Interviewer: The target is a barstar (barnase inhibitor) domain-containing protein from unclassified Betaproteobacteria, possibly just one domain of it: MDATAKLLADAGKSGVYHLNRDPRQLVQCATEAGLAAWRVDIGHAHDKEDFLDHVSAALDFPKTFGGNWDAFVDCLRDLSWIDGQSKGYVVILEKSKHFCAAHKHEFDEAMEVLSDAAEFWKGQGTPFWGLIGGPDGWDSGYPPLPAA

The starting design is a 94-residue minibinder: GLLAGLSPRQRAAIRRLQRKHRRAAATLDRAFPRQVPRVKRKSNAELKRQGASRAQRQAAARAIRRELIAGRREFNRDSRANLREAIQAVRNSN

Structure prediction before any mutation:
């Protein structure tokens, strides 16, 4: 199994990280490790509600999703509507630069929620990865994906 | 057709990708009518705090709808391209 796939399967290292790699290759590695993976384009998110709309649509959240941070936490700690054979989760936020720069406080709140989800799933022995993607050379201020 | 010459597992994977894409698009289509007035309200409130005139705020509101439509068009184009790539990856996995 590829070194990145082995890394993604390691719940102990999971969390929120800056992604310096091709998201297509990362999805392939996640699939090899038996994880569910999503590429979520937030390049046109203008506020918290847009961000939540795009993530909830991509992850197929229940219709009862309330569209607020508390509801987002609850859904990310659940994920029971996802294929029940998934061994973990990878959420890739693509084109994050604009939202991160223009709406920094809301972006950091979103990262705290993803980090909360990662800590919750880690306690279950399940990896959860929130990965921040953007243009080459852009620094989100978040740590890079750990070495395998 | 699109699925010709593929294994049952490959066909199921492609149908799942297409279904996921359609559901996500439908969710965002339902969100767009709410997005326009919300973004206009936030813009108006911010411009008012900055001392912008009523005429300036109205001009910004007109521009916002055009900007949101253009952004949605770009998002949809990129989303379709990503679906195409994912489908090709399934075809190539054989």
């Amino acid at each position: 199994m590829d070194a990145t796939a082995k890394l993604l399967a390691d719940a102990g290292k999971s969390g929120v990280y800056h992604l310096n790699r091709d998201p297509r290759q990362l999805v392939q590695c996640a699939t090899e490790a038996g994880l569910a993976a999503w590429r979520v384009d937030i390049g046109h998110a203008h506020d918290k509600e847009d961000f939540l709309d795009h993530v909830s649509a991509a992850l197929d959240f229940p219709k009862t999703f309330g569209g607020n941070w508390d509801a987002f936490v609850d859904c990310l700690r659940d994920l029971s509507w996802i294929d029940g054979q998934s061994k973990g989760y990878v959420v890739i936020l693509e084109k994050s630069k604009h939202f991160c720069a223009a709406h920094k406080h809301e972006f950091d709140e979103a990262m705290e929620v993803l980090s909360d989800a990662a800590e919750f799933w880690k306690g279950q022995g399940t990896p959860f990865w929130g990965l921040i993607g953007g243009p080459d050379g852009w620094d989100s201020g978040y740590p890079p994906l750990p070495a395998a | 057709g699109l699925l010709a010459g593929l294994s049952p597992r490959q066909r199921a994977a492609i149908r799942r990708l297409q279904r996921k894409h359609r559901r996500a698009a439908a969710t965002l289509d339902r969100a767009f009518p709410r997005q326009v007035p919300r973004v206009k309200r936030k813009s108006n409130a911010e411009l008012k705090r900055q001392g912008a005139s009523r005429a300036q705020r109205q001009a910004a509101a007109r521009a916002i709808r055009r900007e949101l439509i253009a952004g949605r068009r770009e998002f949809n184009r990129d989303s379709r391209a990503n679906l195409r790539e994912a489908i090709q990856a399934v075809r190539n996995s054989n």

Where do they meet?

Designer: Every structure here, and every gain, loss or tie, is a computed estimate rather than a measurement. The binder's first helix lays Ala24, Thr27 and Leu28 against a target helix carrying Asp53, His54 and Ala57. Further along, its Gln35, Arg38 and Lys42 meet an acidic patch of target Asp47, Glu49 and Asp50. Its second helix reaches target Asp41, His44, His54 and Lys95.

Interviewer: The first candidate combines A24V and T27I, where both old residues rest on target Ala57. Does that cost us any binding?

Designer: No, it gains predicted binding and becomes the running best. Both new side chains still touch target Ala57, while binder Lys20 gains contact with target Ala58 and binder Ala31 leaves target Asp53. More hydrocarbon probably covers the alanine's methyl group better, though neither swap can be credited alone.

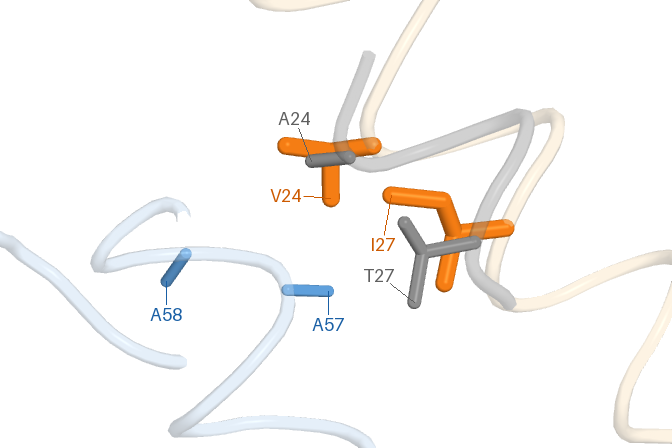
A24V and T27I beside target Ala57 and Ala58, with old side chains gray, new ones orange and target residues blue. Dashes in these pictures mark polar contacts in a single prediction; the discussion ignores those that don't recur across predictions.

Interviewer: Binder Lys20 touches target Ala58 and hydrogen-bonds to its backbone. Does K20H make the binder less effective?

Designer: Yes, far less effective in the prediction, with no reliable bound arrangement. Histidine may be too short to replace lysine's reach to that backbone.

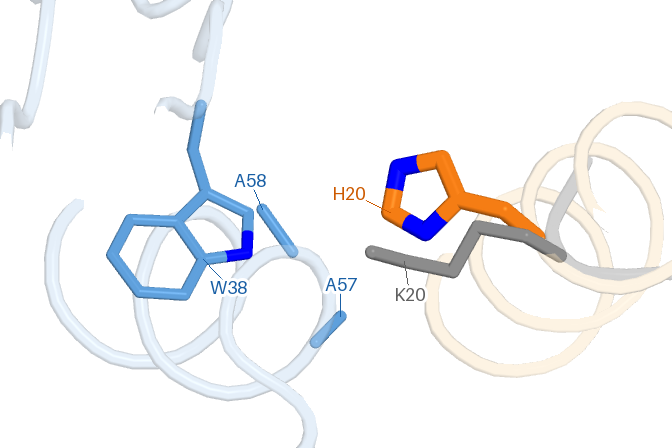
K20H laid onto the earlier design's pose, near target Trp38, Ala57 and Ala58.

Interviewer: Binder Leu28 lies against target Asp53 and His54, and binder Glu85 forms a salt bridge with target Arg24. What would you expect from L28I with E85S?

Designer: Probably much weaker binding, by prediction. The binder cannot be placed with confidence. Isoleucine's branching near the backbone may fit poorly, and serine gives up the charge pairing, so either could be responsible.

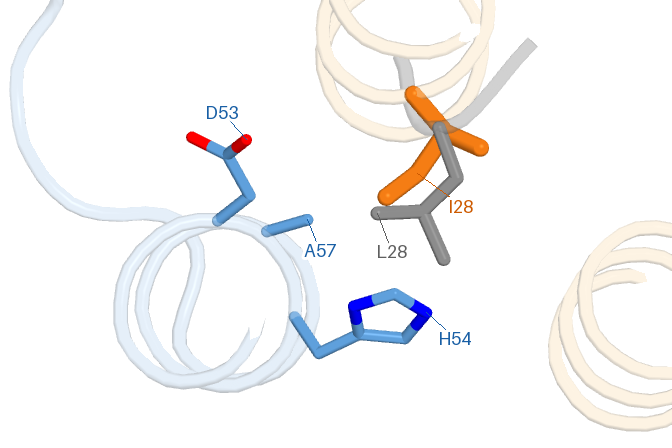
L28I beside target Asp53, His54 and Ala57.

Interviewer: In the running best, binder Lys42 pairs with target Glu106. Does the K42L candidate bind more tightly?

Designer: No, it is predicted to bind far less tightly, and no convincing complex emerges. Leucine cannot form a salt bridge, which suggests that positive charge matters beside this acidic surface.

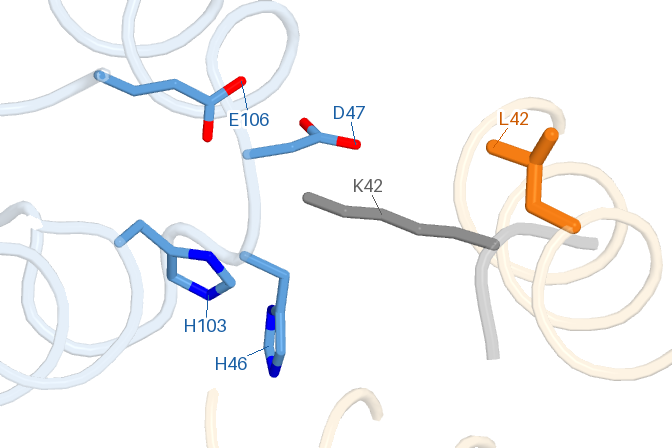
K42L laid onto the earlier design's pose, near target His46, Asp47, His103 and Glu106.

Interviewer: True or false: L28V, shortening the leucine that meets target Asp53 and His54, would favor binding.

Designer: False; it is predicted to disfavor binding strongly. Valine keeps target His54 but loses Asp53. Binder Ile27 picks up that aspartate, and hydrogen bonds appear from binder Arg23 to target Ala57's backbone and from binder Gly71's backbone to target His44. These apparently cannot make up for leucine's reach and shape.

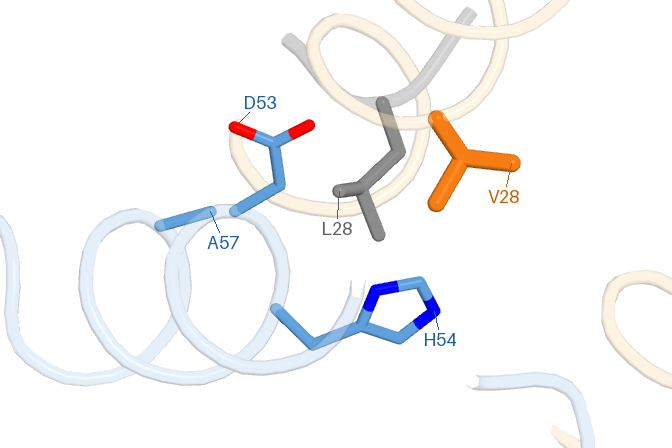
L28V beside target Asp53, His54 and Ala57.

Interviewer: Binder Val24 and Ile27 both cover target Ala57. Does V24H with I27T cost us anything?

Designer: Yes, predicted binding falls. Both still touch target Ala57, and the histidine also reaches target Ala58. These alanines probably prefer nonpolar neighbors, so an extra contact need not help.

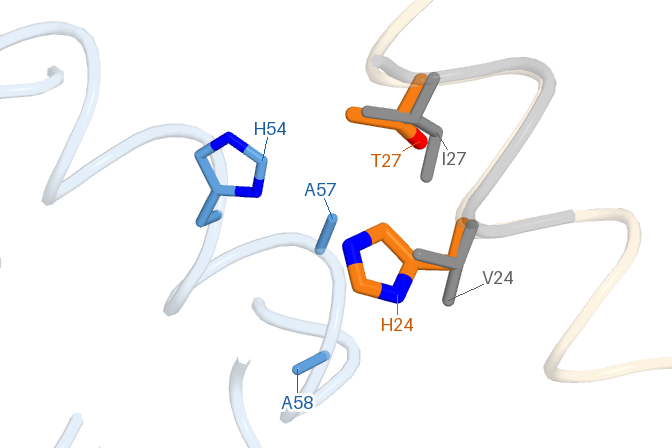
V24H and I27T beside target His54, Ala57 and Ala58.

Interviewer: Binder Val24 sits on target Ala57, while Gly71, on the binder's second helix, grazes target His44. Does V24F with G71Y make the binder less effective?

Designer: Yes, far less effective, as modelled. The phenylalanine covers target Ala57 and Ala58, and the tyrosine meets target His44. Binder Phe75 and Gln35 also engage that histidine, but binder Glu74 leaves it, and binder Lys20 leaves target Ala58. The added rings may crowd the interface, though their effects cannot be separated.

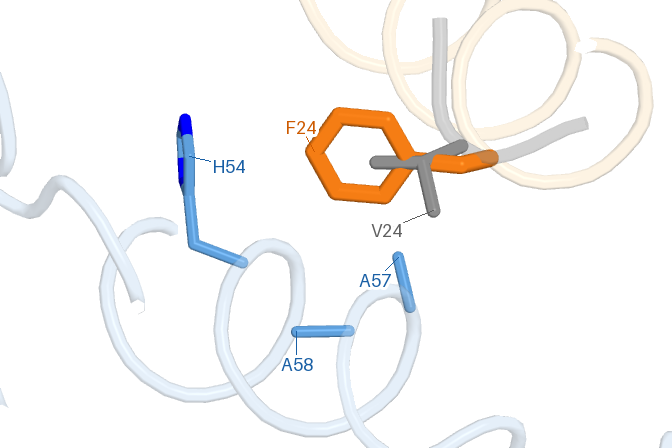
V24F beside target His54, Ala57 and Ala58.

Interviewer: Binder Glu74 leans on target His44. What would you expect E74N to do, if anything?

Designer: I would expect it to weaken binding. Asparagine makes no lasting target contact, and binder Lys20 slips off target Ala58. The shorter, neutral side chain seems unable to hold the histidine.

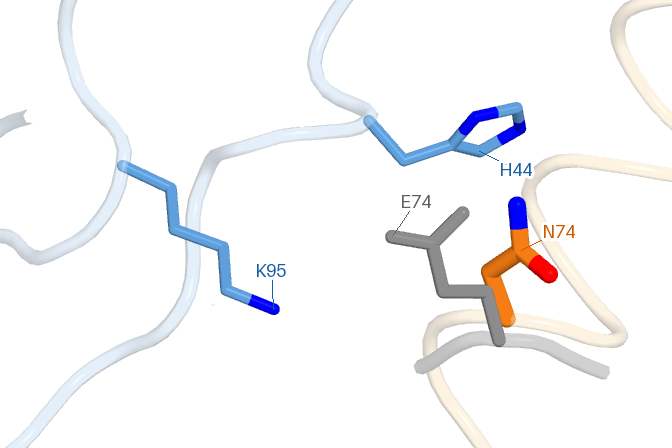
E74N beside target His44 and Lys95.

Interviewer: Binder Arg38 forms salt bridges with target Asp47, Glu49 and Asp50. Does R38L, together with E74Q at the contact with target His44, bind more tightly than the running best?

Designer: No, far less tightly by prediction, with no dependable placement. Losing arginine's charge at the acidic patch is a plausible cause, but E74Q may contribute.

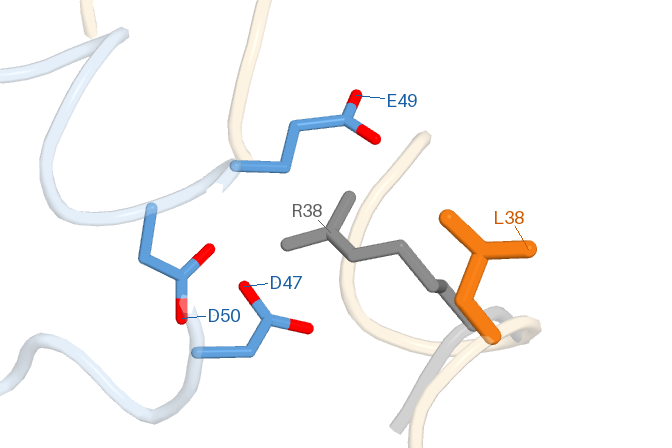
R38L laid onto the earlier design's pose, near target Asp47, Glu49 and Asp50.

Interviewer: Binder Val39 touches target His46. True or false: V39H would favor binding.

Designer: True, in the prediction, and it joins A24V and T27I in the running best. Histidine keeps target His46, adds Asp47 and hydrogen-bonds to Asp50. Binder Lys20 and Leu68 lose their packing against target Ala58 and His46, respectively. A ring that can donate a hydrogen bond probably suits this polar patch better than valine does.

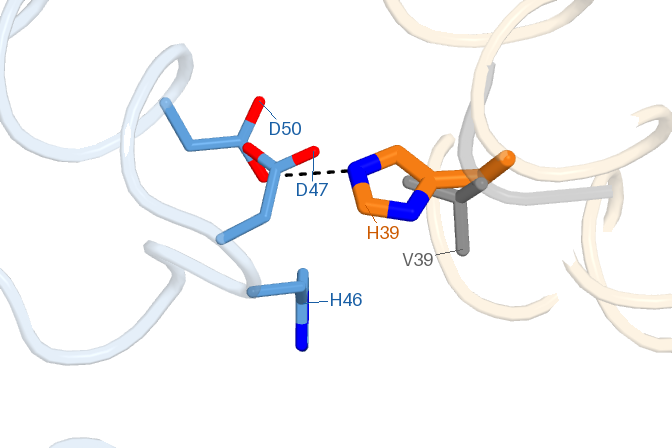
V39H beside target His46, Asp47 and Asp50.

Interviewer: Binder Lys20 now only brushes target Trp38 and Ala58, while binder Phe75 rests against target Asp41 and His54. Does K20R with F75G cost us anything?

Designer: Yes, computed binding drops. Arginine settles against target Trp38, but glycine only skims target Asp41 and His44. Removing the ring probably leaves a gap, and glycine may loosen the helix, although neither swap is isolated.

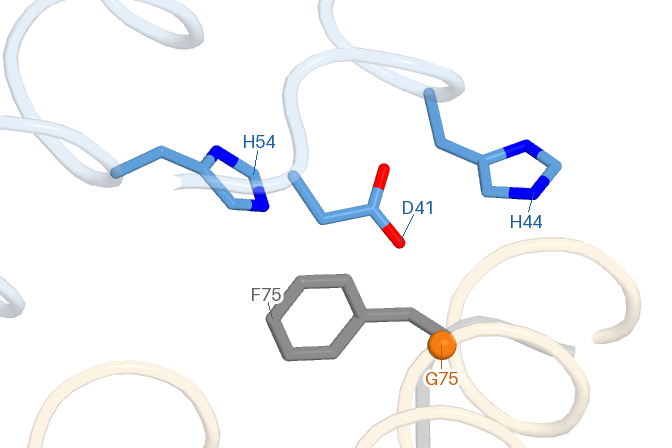
F75G beside target Asp41, His44 and His54.

Interviewer: Binder Arg34 lightly touches target Glu49 and Asp53, and binder His39 meets target His46, Asp47 and Asp50. Does R34D with H39Y make the binder less effective?

Designer: Yes, it is predicted to be much less effective. The aspartate has no stable partner on the target. Tyrosine packs against target His46 and Asp50 and hydrogen-bonds to both, but loses Asp47, while binder Lys42 gains a salt bridge to target Glu49. Charge repulsion from the aspartate or tyrosine's bulk could explain the drop.

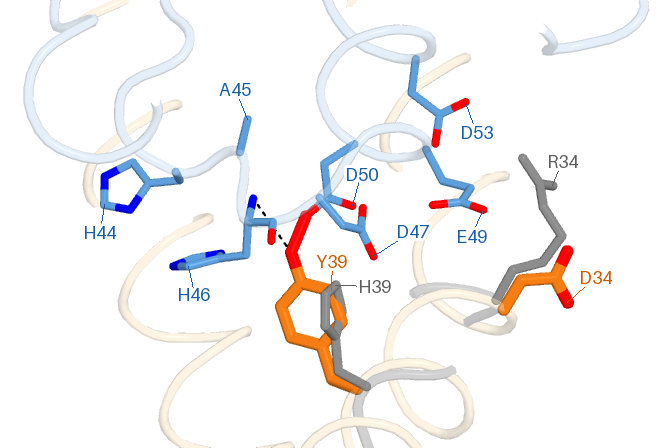
H39Y and R34D near target His46, Asp47, Glu49, Asp50 and Asp53.

Interviewer: Binder Leu28 now touches target Asp53, His54 and Ala57. Binder Asp78 pairs with target Lys95 but lies near the like charge of target Asp41. What would you expect from L28F with D78P?

Designer: A large fall in predicted binding, with no trustworthy bound structure. Phenylalanine may be too bulky for leucine's place, while proline removes the salt bridge and may kink the second helix. Either could be the cause.

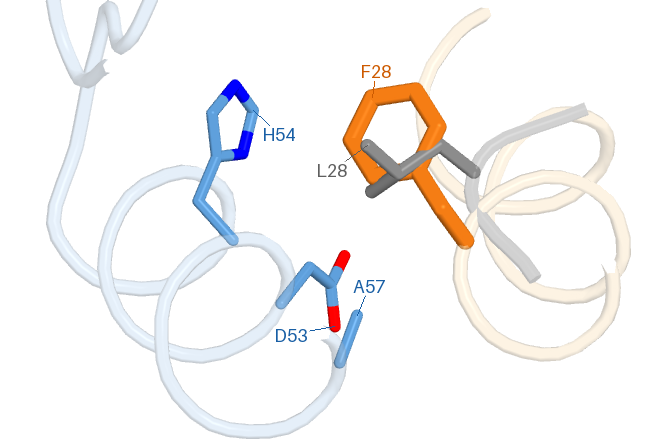
L28F beside target Asp53, His54 and Ala57.

Interviewer: Binder Gln35 hydrogen-bonds to target Asp50. Does the Q35R candidate bind more tightly than the running best?

Designer: No, about as tightly in the prediction, so glutamine stays. Arginine forms a salt bridge with target Asp50 and a hydrogen bond to target His44's backbone. The contacts don't explain why this brings no gain.

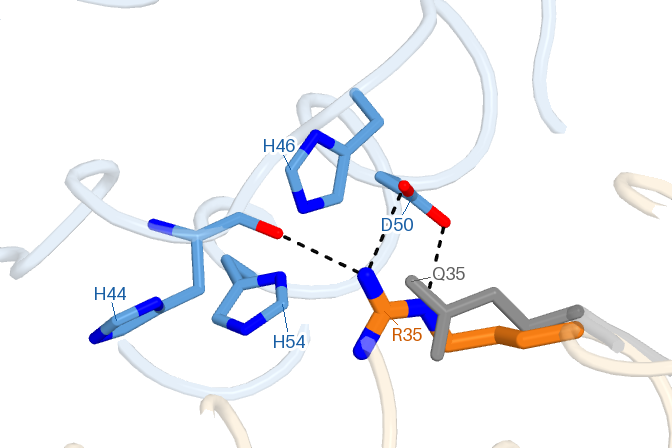
Q35R beside target His44, His46, Asp50 and His54.

Interviewer: Binder Leu28 nestles against target Asp53, His54 and Ala57, and binder Gly71 just reaches target His44. True or false: L28Y with G71P would favor binding.

Designer: False; the pair strongly disfavors modelled binding, and the binder's position becomes uncertain. Tyrosine's ring may not fit against the target helix, and proline may distort the binder's own, but their shares are unknown.

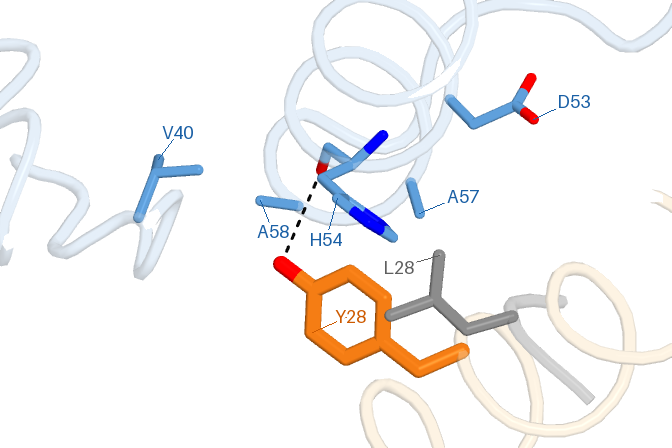
L28Y near target Val40, Asp53, His54, Ala57 and Ala58.

Interviewer: Ala89, near the end of the binder's second helix, has no consistent target contact. Does A89M cost us anything?

Designer: No cost; predicted binding holds about level, and the swap is not kept. Methionine reaches target Gln28, but a contact at the rim is probably too exposed to add much.

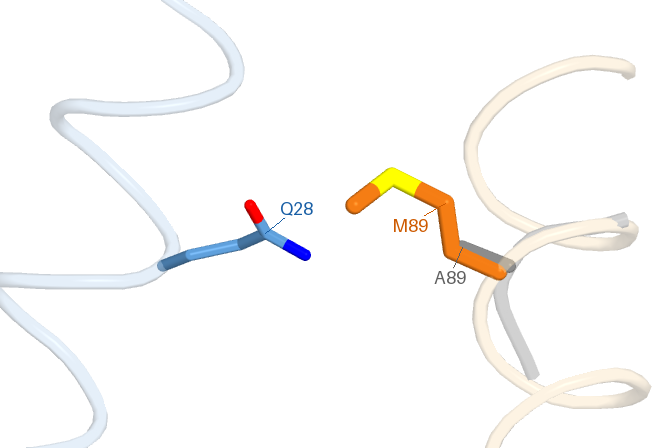
A89M beside target Gln28.

Interviewer: Which design comes out best overall?

Designer: The one carrying A24V, T27I and V39H, predicted to be far better than the start, with a confidently modelled interface: GLLAGLSPRQRAAIRRLQRKHRRVAAILDRAFPRQVPRHKRKSNAELKRQGASRAQRQAAARAIRRELIAGRREFNRDSRANLREAIQAVRNSN

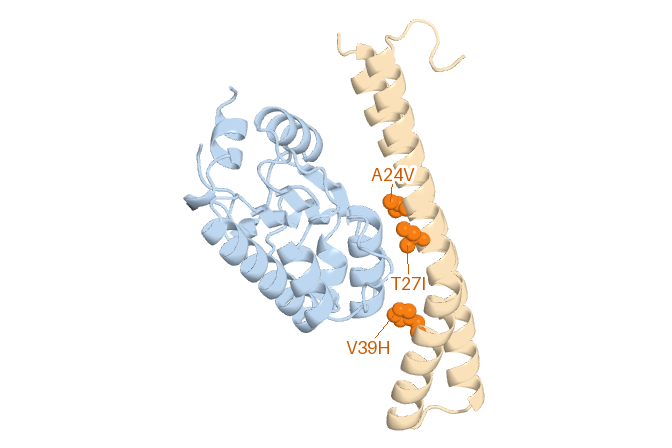
The final complex, with the target pale blue, the binder pale orange and the side chains from A24V, T27I and V39H as orange spheres.

Interviewer: What does this target want from a binder?

Designer: The predictions favor modest nonpolar side chains, binder Val24 and Ile27, over target Ala57, and binder Leu28 against target Asp53, His54 and Ala57. Every candidate replacing that leucine fares far worse, though only valine is tried alone. At target Asp47, Glu49 and Asp50, they favor positive charges and hydrogen-bond donors: binder Arg38, Lys42, His39, and glutamine or arginine at 35. On the second helix, they favor keeping binder Glu74 against target His44 and, less certainly, binder Phe75 against target Asp41 and His54.

They disfavor trading the binder's charge pairings for nonpolar side chains. Paired swaps also hint against large rings at binder positions 24, 28 and 39, an acid at 34, and new prolines or glycines in the second helix. Added contacts alone do not guarantee better predicted binding.